Q: The target is the anaphase-promoting complex subunit 4 WD40 domain-containing protein from Blastocystis, possibly just one domain of it: MAYHPELPMLAIGRENGNIELWNTEEKWFCESVISGHENLSIRSLVWTNKIDNEEEPIYRYRLFGTGLQGQIFELNLHQLRVEVQSDSYGGPVWMMQRHPHNDTAVCACEDGSLRLFDLSGERVTYLRSIQMCCACAAPHA

The starting design is a 73-residue minibinder: GSRVEELRRLARELSELLEEPDDDDDDMDFVLSALRDNLRRVMDMDPDDDDEYLARAARALRALVEAFVRRRH

Co-folded model of the target and the binder:
């Protein structure tokens, strides 16, 4: 699930592959449903930074998720549809989280890799994998 | 259940292998923080909440631990 950066709204991925947008201002209710498929179990959702020149607050931010197919999806808020943006390059993704200060996201992939993506552009761009050197403490050159 | 116990074991093992975040590398700091947050969430999960996500989390954590141990010896 992921809170909208500006609106009292929560995005929730359901087991049936749907993504629900809930109003959380007072009594919670479901405002919109973005239809997926039964094979899309999107459990990691992130909102991005503001889209320039967008009047309505809900369209000022893009919503991305990951699923069992090992892909990064954009949840098209205008058409209420799921659109494939990129492969994860590491198989199914169990966690995706956005950087607190920019539109970089990390995906923890089933193959054990940690991969960084840039969500700021028209299309999602794969940046690199991060190699965690446990207990080494030494800088990598 | 046993999946929660496996996840807790893997999460604890990985947490002991990870260093503290260091402000010298912003991307590494971000990734370490995100990983620690998610390891804590794994420890707090309801064992019967979502079998498929538990299986994927365990597989991913196992792969990470094996990669770190293999590099370390």
């Amino acid at each position: 699930m992921a809170y909208h950066p500006e609106l009292p709204m929560l995005a929730i991925g359901r087991e049936n592959g749907n993504i629900e947008l809930w109003n959380t201002e007072e009594k919670w209710f479901c405002e919109s449903v973005i239809s997926g498929h039964e094979n899309l179990s999107i459990r990691s959702l992130v909102w991005t930074n503001k889209i320039d020149n967008e009047e309505e607050p809900i369209y000022r931010y893009r919503l991305f998720g990951t699923g069992l197919q090992g892909q990064i999806f954009e949840l098209n808020l205008h058409q209420l549809r799921v659109e494939v943006q990129s492969d994860s390059y590491g198989g199914p993704v169990w966690m995706m989280q956005r950087h607190p200060h920019n539109d970089t996201a990390v995906c923890a992939c089933e193959d054990g890799s940690l991969r960084l993506f840039d969500l700021s552009g028209e299309r999602v761009t794969y940046l690199r994998s991060i190699q965690m050197c446990c207990a080494c403490a030494a800088p990598h050159a | 259940g046993s999946r929660v116990e496996e996840l807790r074991r893997l999460a604890r093992e990985l947490s002991e292998l990870l260093e503290e975040p260091d402000d010298d590398d912003d991307d590494m700091d971000f990734v370490l923080s995100a990983l620690r947050d998610n390891l804590r969430r794994v420890m707090d999960m309801d064992p019967d909440d979502d079998d498929e996500y538990l299986a994927r989390a365990a597989r991913a954590l196992r792969a990470l631990v094996e990669a770190f141990v293999r590099r370390r010896h």

How does it sit?

A: The binder's second helix lies across the target's strands, near Gln97, Val106 and Leu114. Its third helix covers the target's Trp94 and Glu110, and both reach the target's Met132. All structures and outcomes here are computed, not measured. Mutated residues are always the binder's, and the partners they touch are the target's.

Q: Asp27 forms a salt bridge with Arg128, Asn38 hydrogen-bonds to Gln97, and Glu52 has no steady partner. Do Asp27 to Ser, Asn38 to Arg and Glu52 to Asp improve binding?

A: No, predicted binding is far worse, with no reliable pose. Serine cannot keep the salt bridge, which may contribute.

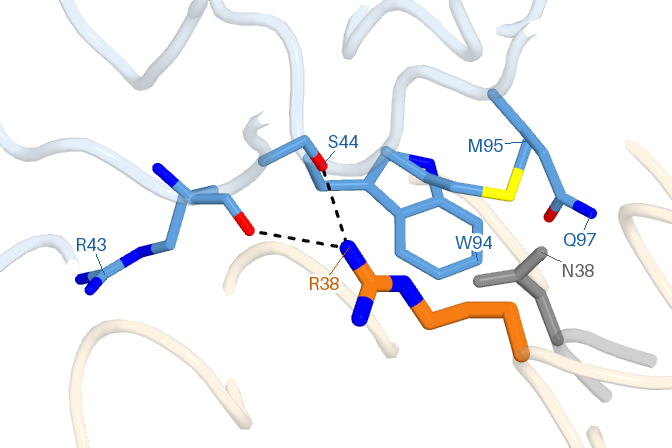
Asn38 to Arg near the target's Trp94, Met95 and Gln97, with the old side chain gray, the new one orange and the target blue. These views use one predicted model apiece and draw its polar contacts as dashes; only those that persist from model to model count as bonds in the text.

Q: Asn38 also touches Trp94 and Met95, Tyr53 rests on Arg43, and Asp50 is free. What comes of Asn38 to Leu, Asp50 to Ser and Tyr53 to Phe?

A: A reduction in predicted binding. The placement is uncertain, so the contacts offer no explanation.

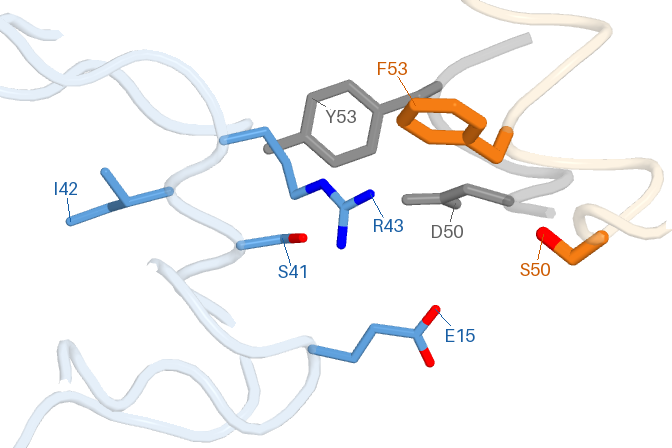
Tyr53 to Phe and Asp50 to Ser, laid onto the earlier pose, with the target's Ile42 and Arg43.

Q: Leu18 grazes Met132, Leu35 touches Leu114, Arg56 pairs with Glu110, and Arg71 hydrogen-bonds to Gln131. With Leu18 to Met, Leu35 to Phe, Arg56 to Asn and Arg71 to Asn, do we lose affinity?

A: Yes, predicted affinity falls sharply, and no clear pose emerges. Short, neutral asparagines probably cannot replace the arginines' interactions.

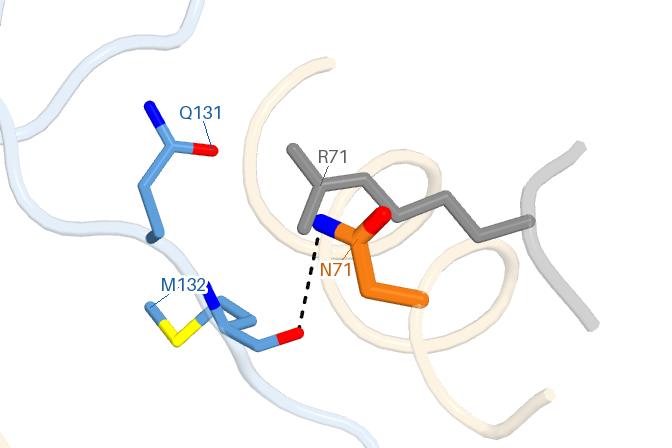
Arg71 to Asn beside the target's Gln131 and Met132.

Q: Phe30 nestles among Gln97, Arg98, His99 and Val106, while Asp50, Glu52 and Arg72 lack steady partners. What's the verdict on Phe30 to Ile, Asp50 to Tyr, Glu52 to Asp and Arg72 to Gln?

A: Unfavorable: much weaker modelled binding, without a dependable pose. Only Phe30 had steady contacts to lose, so its flat ring is the main suspect.

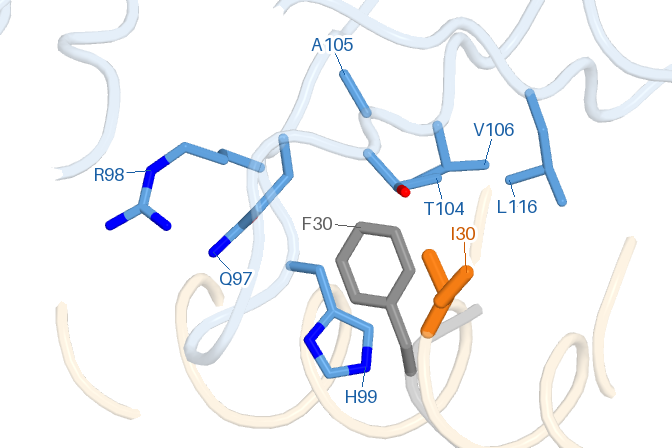
Phe30 to Ile among the target's Gln97, His99 and Val106.

Q: Leu32 touches Met132, Glu52 is free, Arg56 pairs with Glu110, and Ala63 grazes that same loop. How would Leu32 to Gly, Glu52 to Gln, Arg56 to Lys and Ala63 to Met fare?

A: Likely far worse than the best design so far, with no settled pose. Glycine may loosen the helix, and lysine keeps arginine's charge but not its broad hydrogen-bonding tip.

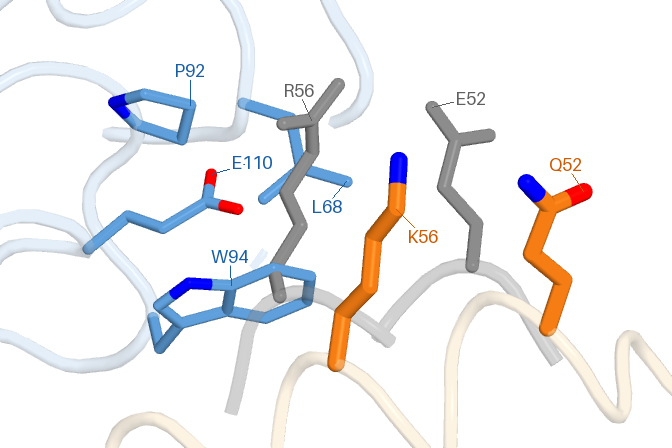
Arg56 to Lys and Glu52 to Gln, with the target's Trp94 and Glu110.

Q: Asp27 pairs with Arg128, Phe30 sits against His99, Arg59 pairs with Glu110, and Arg72 is free. What happens with Asp27 to Ser, Phe30 to Tyr, Arg59 to Tyr and Arg72 to Met?

A: Predicted affinity falls steeply, and the pose is unresolved. The charges behind both salt bridges are gone, a plausible cause.

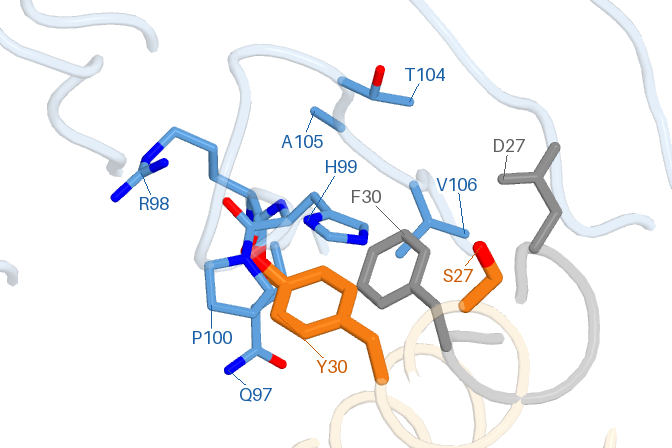
Phe30 to Tyr and Asp27 to Ser near the target's Arg98, His99 and Val106.

Q: Arg56 meets Glu110, Leu61 meets Trp94, Leu64 meets Gly112 and Leu114, and Arg72 is free. Do Arg56 to Lys, Leu61 to His, Leu64 to Val and Arg72 to Gln help?

A: No, the candidate is expected to bind much worse and has no convincing pose. Polar histidine and shorter valine may weaken the third helix's hydrophobic face.

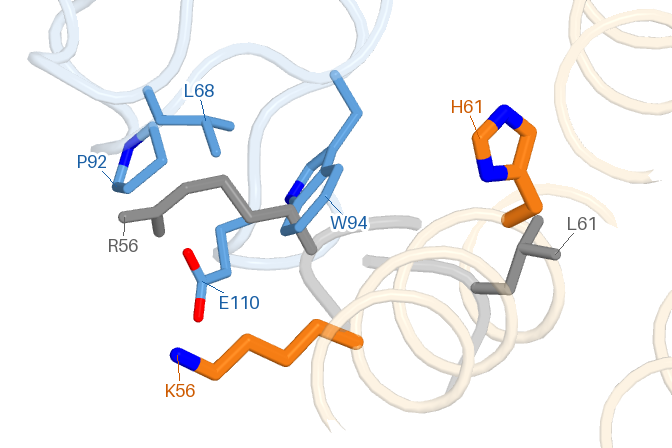
Arg56 to Lys and Leu61 to His around the target's Trp94 and Glu110.

Q: Ala34 touches Gln97, Asp50 is free, and Ala60 lies against Trp94 and Glu110. What's the outcome of Ala34 to Val, Asp50 to Ser and Ala60 to Met?

A: A reduction in computed binding. Methionine might crowd a spot suited to alanine, though no trustworthy pose confirms that.

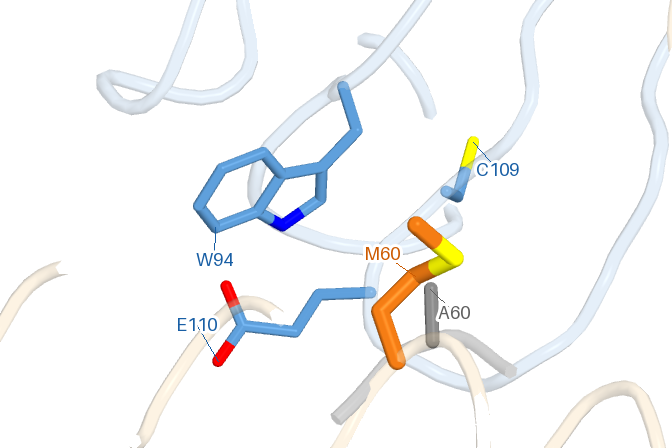
Ala60 to Met beside the target's Trp94 and Glu110.

Q: Leu35 touches Leu114, Glu52 is free, and Arg59 pairs with Glu110. Do Leu35 to Ile, Glu52 to Asp and Arg59 to Leu cost affinity?

A: Yes, predicted affinity drops heavily, leaving the placement unclear. Leucine cannot form the salt bridge, and isoleucine's branching may fit the helix less well.

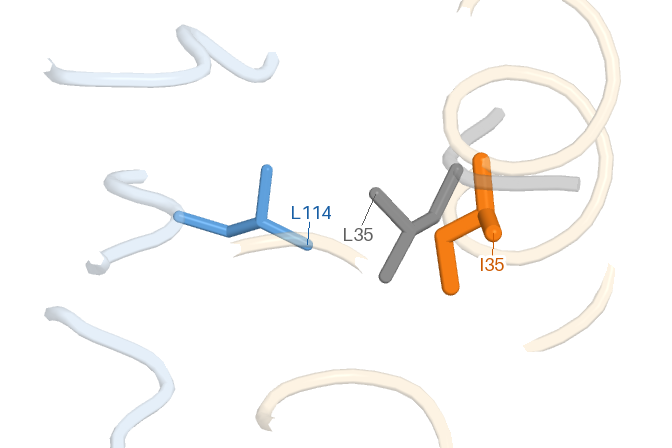
Leu35 to Ile next to the target's Leu114.

Q: Pro21 has no steady partner, Met28 touches Ile130 and Met132, Leu32 touches Met132, and Ala63 grazes the Glu110 loop. What's the verdict on Pro21 to Leu, Met28 to Gln, Leu32 to Lys and Ala63 to Asn?

A: Favorable: much stronger predicted binding, so all four carry forward into the best design so far. Leu21 now rests on Met132, which Lys32 only brushes. Gln28 hydrogen-bonds to the backbone of Gln131, and Asn63 to that of Glu110. Amides probably suit these loops because their backbone groups are available, but no mutation earns the credit alone. The binder's Tyr53 also gains a hydrogen bond to Arg43.

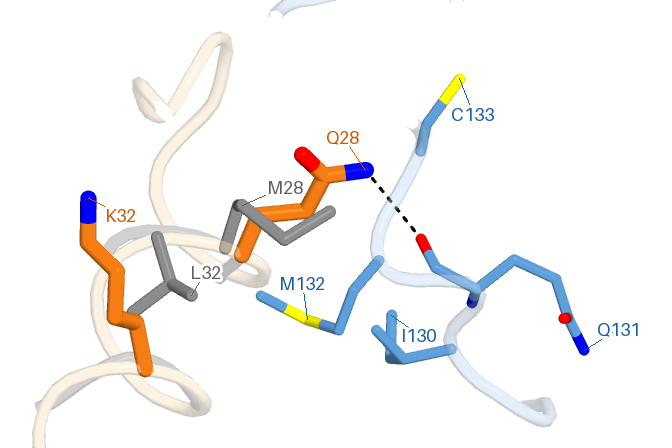
Met28 to Gln and Leu32 to Lys along the target's Ile130, Gln131 and Met132.

Q: Asp26 hydrogen-bonds to His99, Phe30 lies against it, Leu35 touches Leu114, and Asn38 bonds to Gln97. How would Asp26 to Glu, Phe30 to Leu, Leu35 to Thr and Asn38 to Phe compare?

A: Likely far worse than the best design so far, with no credible pose. Smaller side chains at 30 and 35 may leave the target's strands poorly covered.

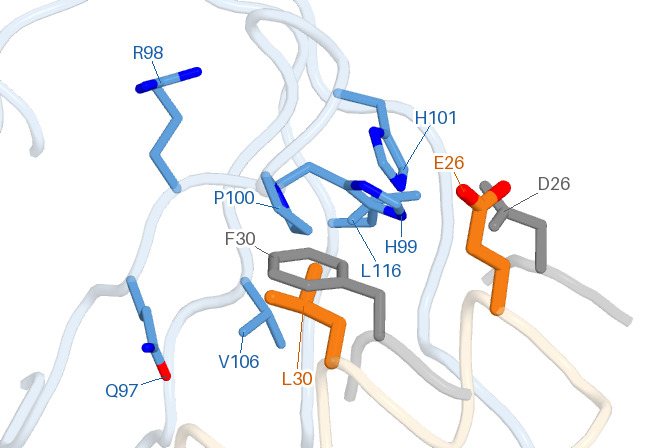
Phe30 to Leu and Asp26 to Glu near the target's His99 and Val106.

Q: Ala34 touches Gln97, Ala55 is free, and Arg72 now touches Cys134. What do Ala34 to Val, Ala55 to Arg and Arg72 to Leu do to affinity?

A: Modelled affinity falls a long way. No firm pose results, and the old contacts don't explain so large a drop.

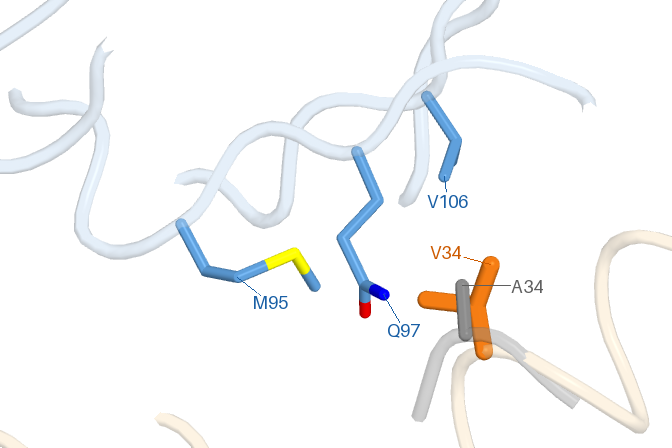
Ala34 to Val facing the target's Met95, Gln97 and Val106.

Q: Glu20 is free, Ala34 touches Gln97, and Tyr53 and Arg71 hydrogen-bond to Arg43 and Gln131 respectively. Do Glu20 to Lys, Ala34 to Met, Tyr53 to Trp and Arg71 to Phe strengthen binding?

A: No, predicted binding is far worse and the pose doubtful. Losing the tyrosine's hydroxyl and the arginine's polar tip could cost those bonds.

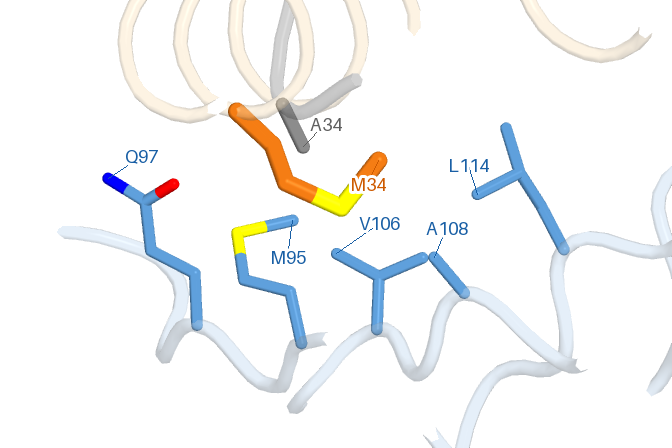
Ala34 to Met near the target's Met95, Val106 and Leu114.

Q: Asp22 is free, Val31 touches Val106, Ile130 and Met132, and Ala60 meets Trp94 and Glu110. What results from Asp22 to Gly, Val31 to Ala and Ala60 to Met?

A: A reduction in predicted binding. Gly22 stays free and Met60 keeps alanine's partners, but Ala31 reaches only Ile130. The binder's Asp37 also loses a hydrogen bond to Gln97. Thinner hydrophobic packing at 31 is a likely contributor.

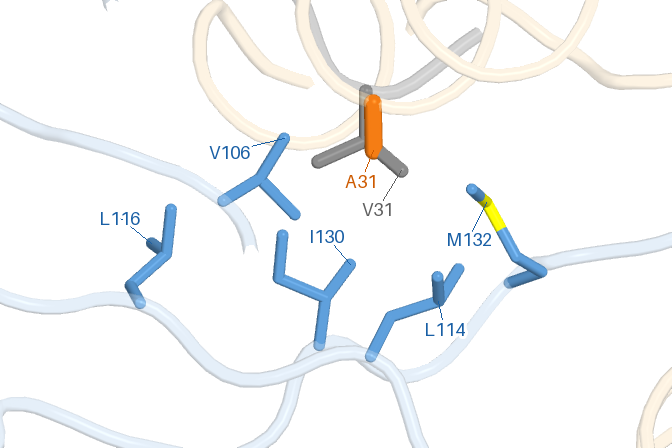
Val31 to Ala among the target's Val106, Ile130 and Met132.

Q: Tyr53 bonds to Arg43, Arg56 pairs with Glu110, and Leu64 covers Gly112 and Leu114. Do we lose affinity with Tyr53 to Asn, Arg56 to Ala and Leu64 to Asn?

A: Yes, expected affinity falls. Asn64 hydrogen-bonds to the backbone of Cys109, Gly112 and Ser113, but Asn53 and Ala56 keep only Trp94. The pose shifts, and the binder's Leu21 and Gln28 lose their holds on Met132 and Gln131. The new bonds apparently cannot repay those losses.

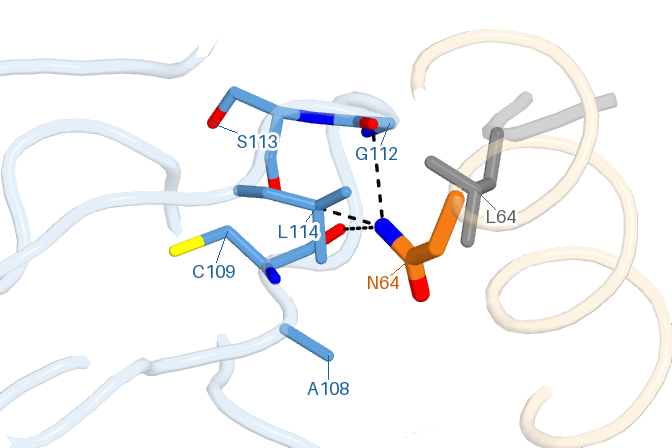
Leu64 to Asn by the target's Cys109, Gly112 and Ser113.

Q: Leu21 touches Met132, Asp26 bonds to His99, and Leu35 and Leu64 flank Leu114. What's the verdict on Leu21 to His, Asp26 to Leu, Leu35 to Phe and Leu64 to Phe?

A: Unfavorable: far weaker computed binding, with no stable placement. Two rings may overcrowd Leu114, and leucine cannot keep aspartate's hydrogen bond.

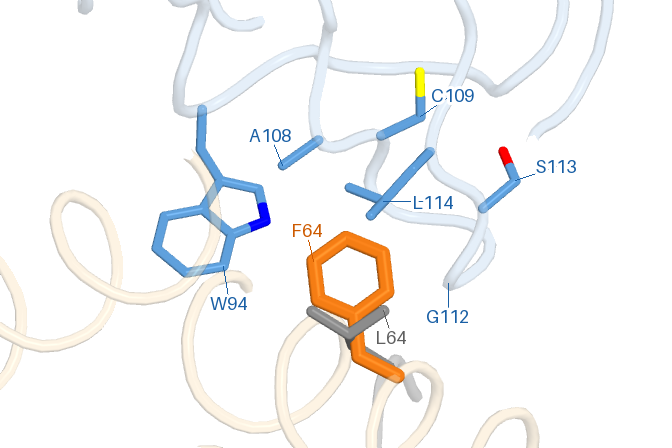
Leu64 to Phe near the target's Gly112 and Leu114.

Q: Glu20 and Asp24 are free, Phe30 sits between His99 and Val106, and Tyr53 bonds to Arg43. How would Glu20 to Pro, Asp24 to Gln, Phe30 to Tyr and Tyr53 to Phe fare?

A: Likely much worse than the best design so far, without a reliable pose. A hydroxyl may be unwelcome at 30 and missed at 53, while proline could distort the first helix's end.

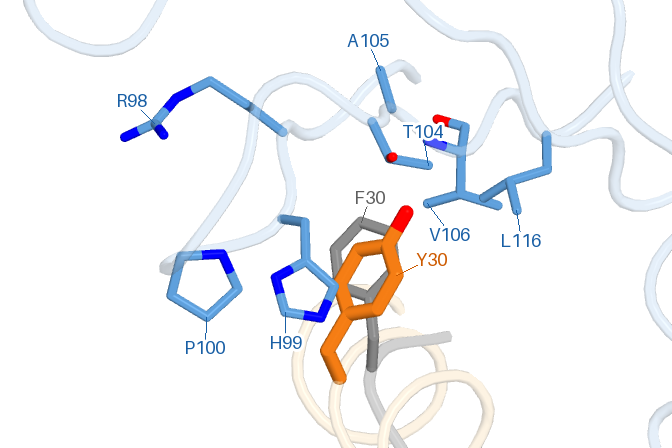
Phe30 to Tyr among the target's Arg98, His99 and Val106.

Q: Asp22 is free, Ala34 touches Gln97, and Asn38 touches Met95 and bonds to Gln97. What happens with Asp22 to Gly, Ala34 to Val and Asn38 to Leu?

A: Predicted affinity rises, and all three join the best design so far. Val34 reaches Met95, Gln97 and Val106, Leu38 covers Trp94 and Met95, and Gly22 skims the Cys133 to Ala135 stretch. Fuller hydrophobic packing plausibly outweighs the lost hydrogen bond. Each mutation appeared earlier in a losing candidate, so the accompanying changes evidently matter.

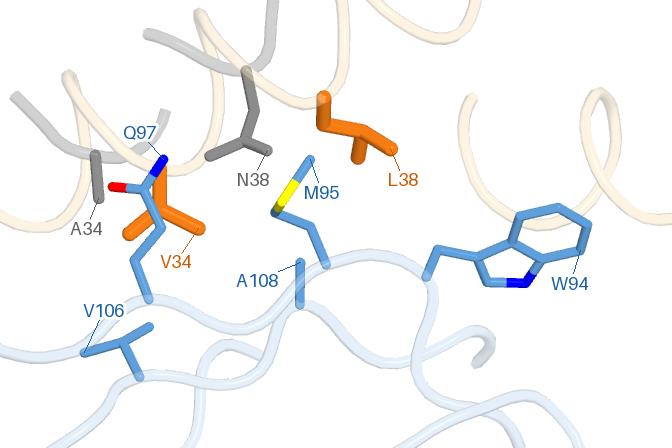
Ala34 to Val and Asn38 to Leu against the target's Trp94, Met95 and Val106.

Q: Leu35 and Leu64 touch Leu114, while Leu38 and Ala60 touch Trp94. Do Leu35 to Ala, Leu38 to Trp, Ala60 to Pro and Leu64 to Met improve binding?

A: No, modelled binding is far worse. Trp38 adds Ala108, and Pro60 and Met64 keep their predecessors' partners, but Ala35 scarcely reaches Leu114. The binder's Gln28 loses its bond to Gln131. A gap at 35 and a helix strained by proline could both contribute.

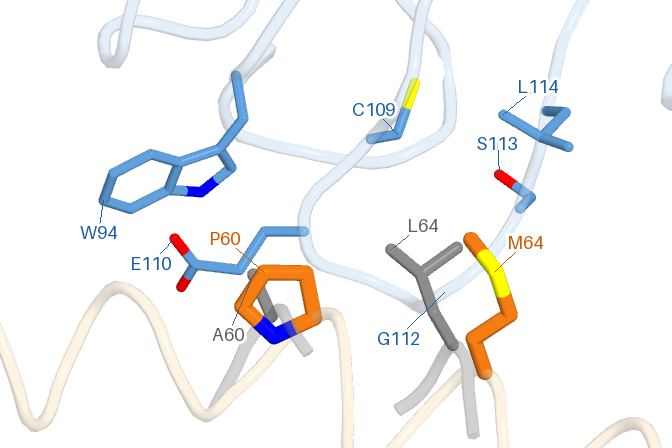
Leu64 to Met and Ala60 to Pro near the target's Trp94, Glu110 and Leu114.

Q: Which design is best overall?

A: The one carrying Pro21 to Leu, Asp22 to Gly, Met28 to Gln, Leu32 to Lys, Ala34 to Val, Asn38 to Leu and Ala63 to Asn. It has a confidently modelled interface and is predicted to bind far better than the start: GSRVEELRRLARELSELLEELGDDDDDQDFVKSVLRDLLRRVMDMDPDDDDEYLARAARALRNLVEAFVRRRH

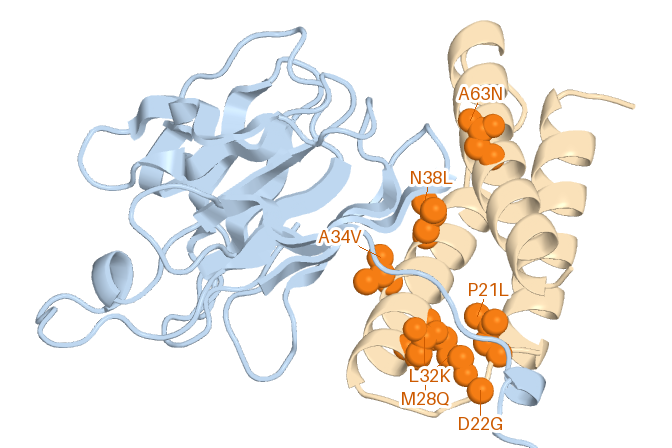
The final complex, with the target pale blue, the binder pale orange and side chains that differ from the start as orange spheres.

Q: What does this target want from a binder?

A: The predictions favor a closely fitted hydrophobic center. On the binder, that means Phe30 beside the target's His99, valines at 31 and 34, leucines at 35 and 64 on the target's Leu114, and Leu38 and a small Ala60 on its Trp94. The binder's Leu21 and Phe68 cover the target's Met132.

Around that center, they favor matched polar partners: the binder's Asp26 and Asp27 for the target's His99 and Arg128, its Arg56 and Arg59 for Glu110, and its Tyr53 for Arg43. Amides at binder positions 28 and 63, along with Arg71, bond to the target's loop backbone.

They disfavor replacing Phe30 or Leu35, shrinking Val31, putting large rings at 38 or 64, removing salt bridges, and placing glycine or proline mid-helix. Since mutations always come in groups, each preference is an inference from combinations.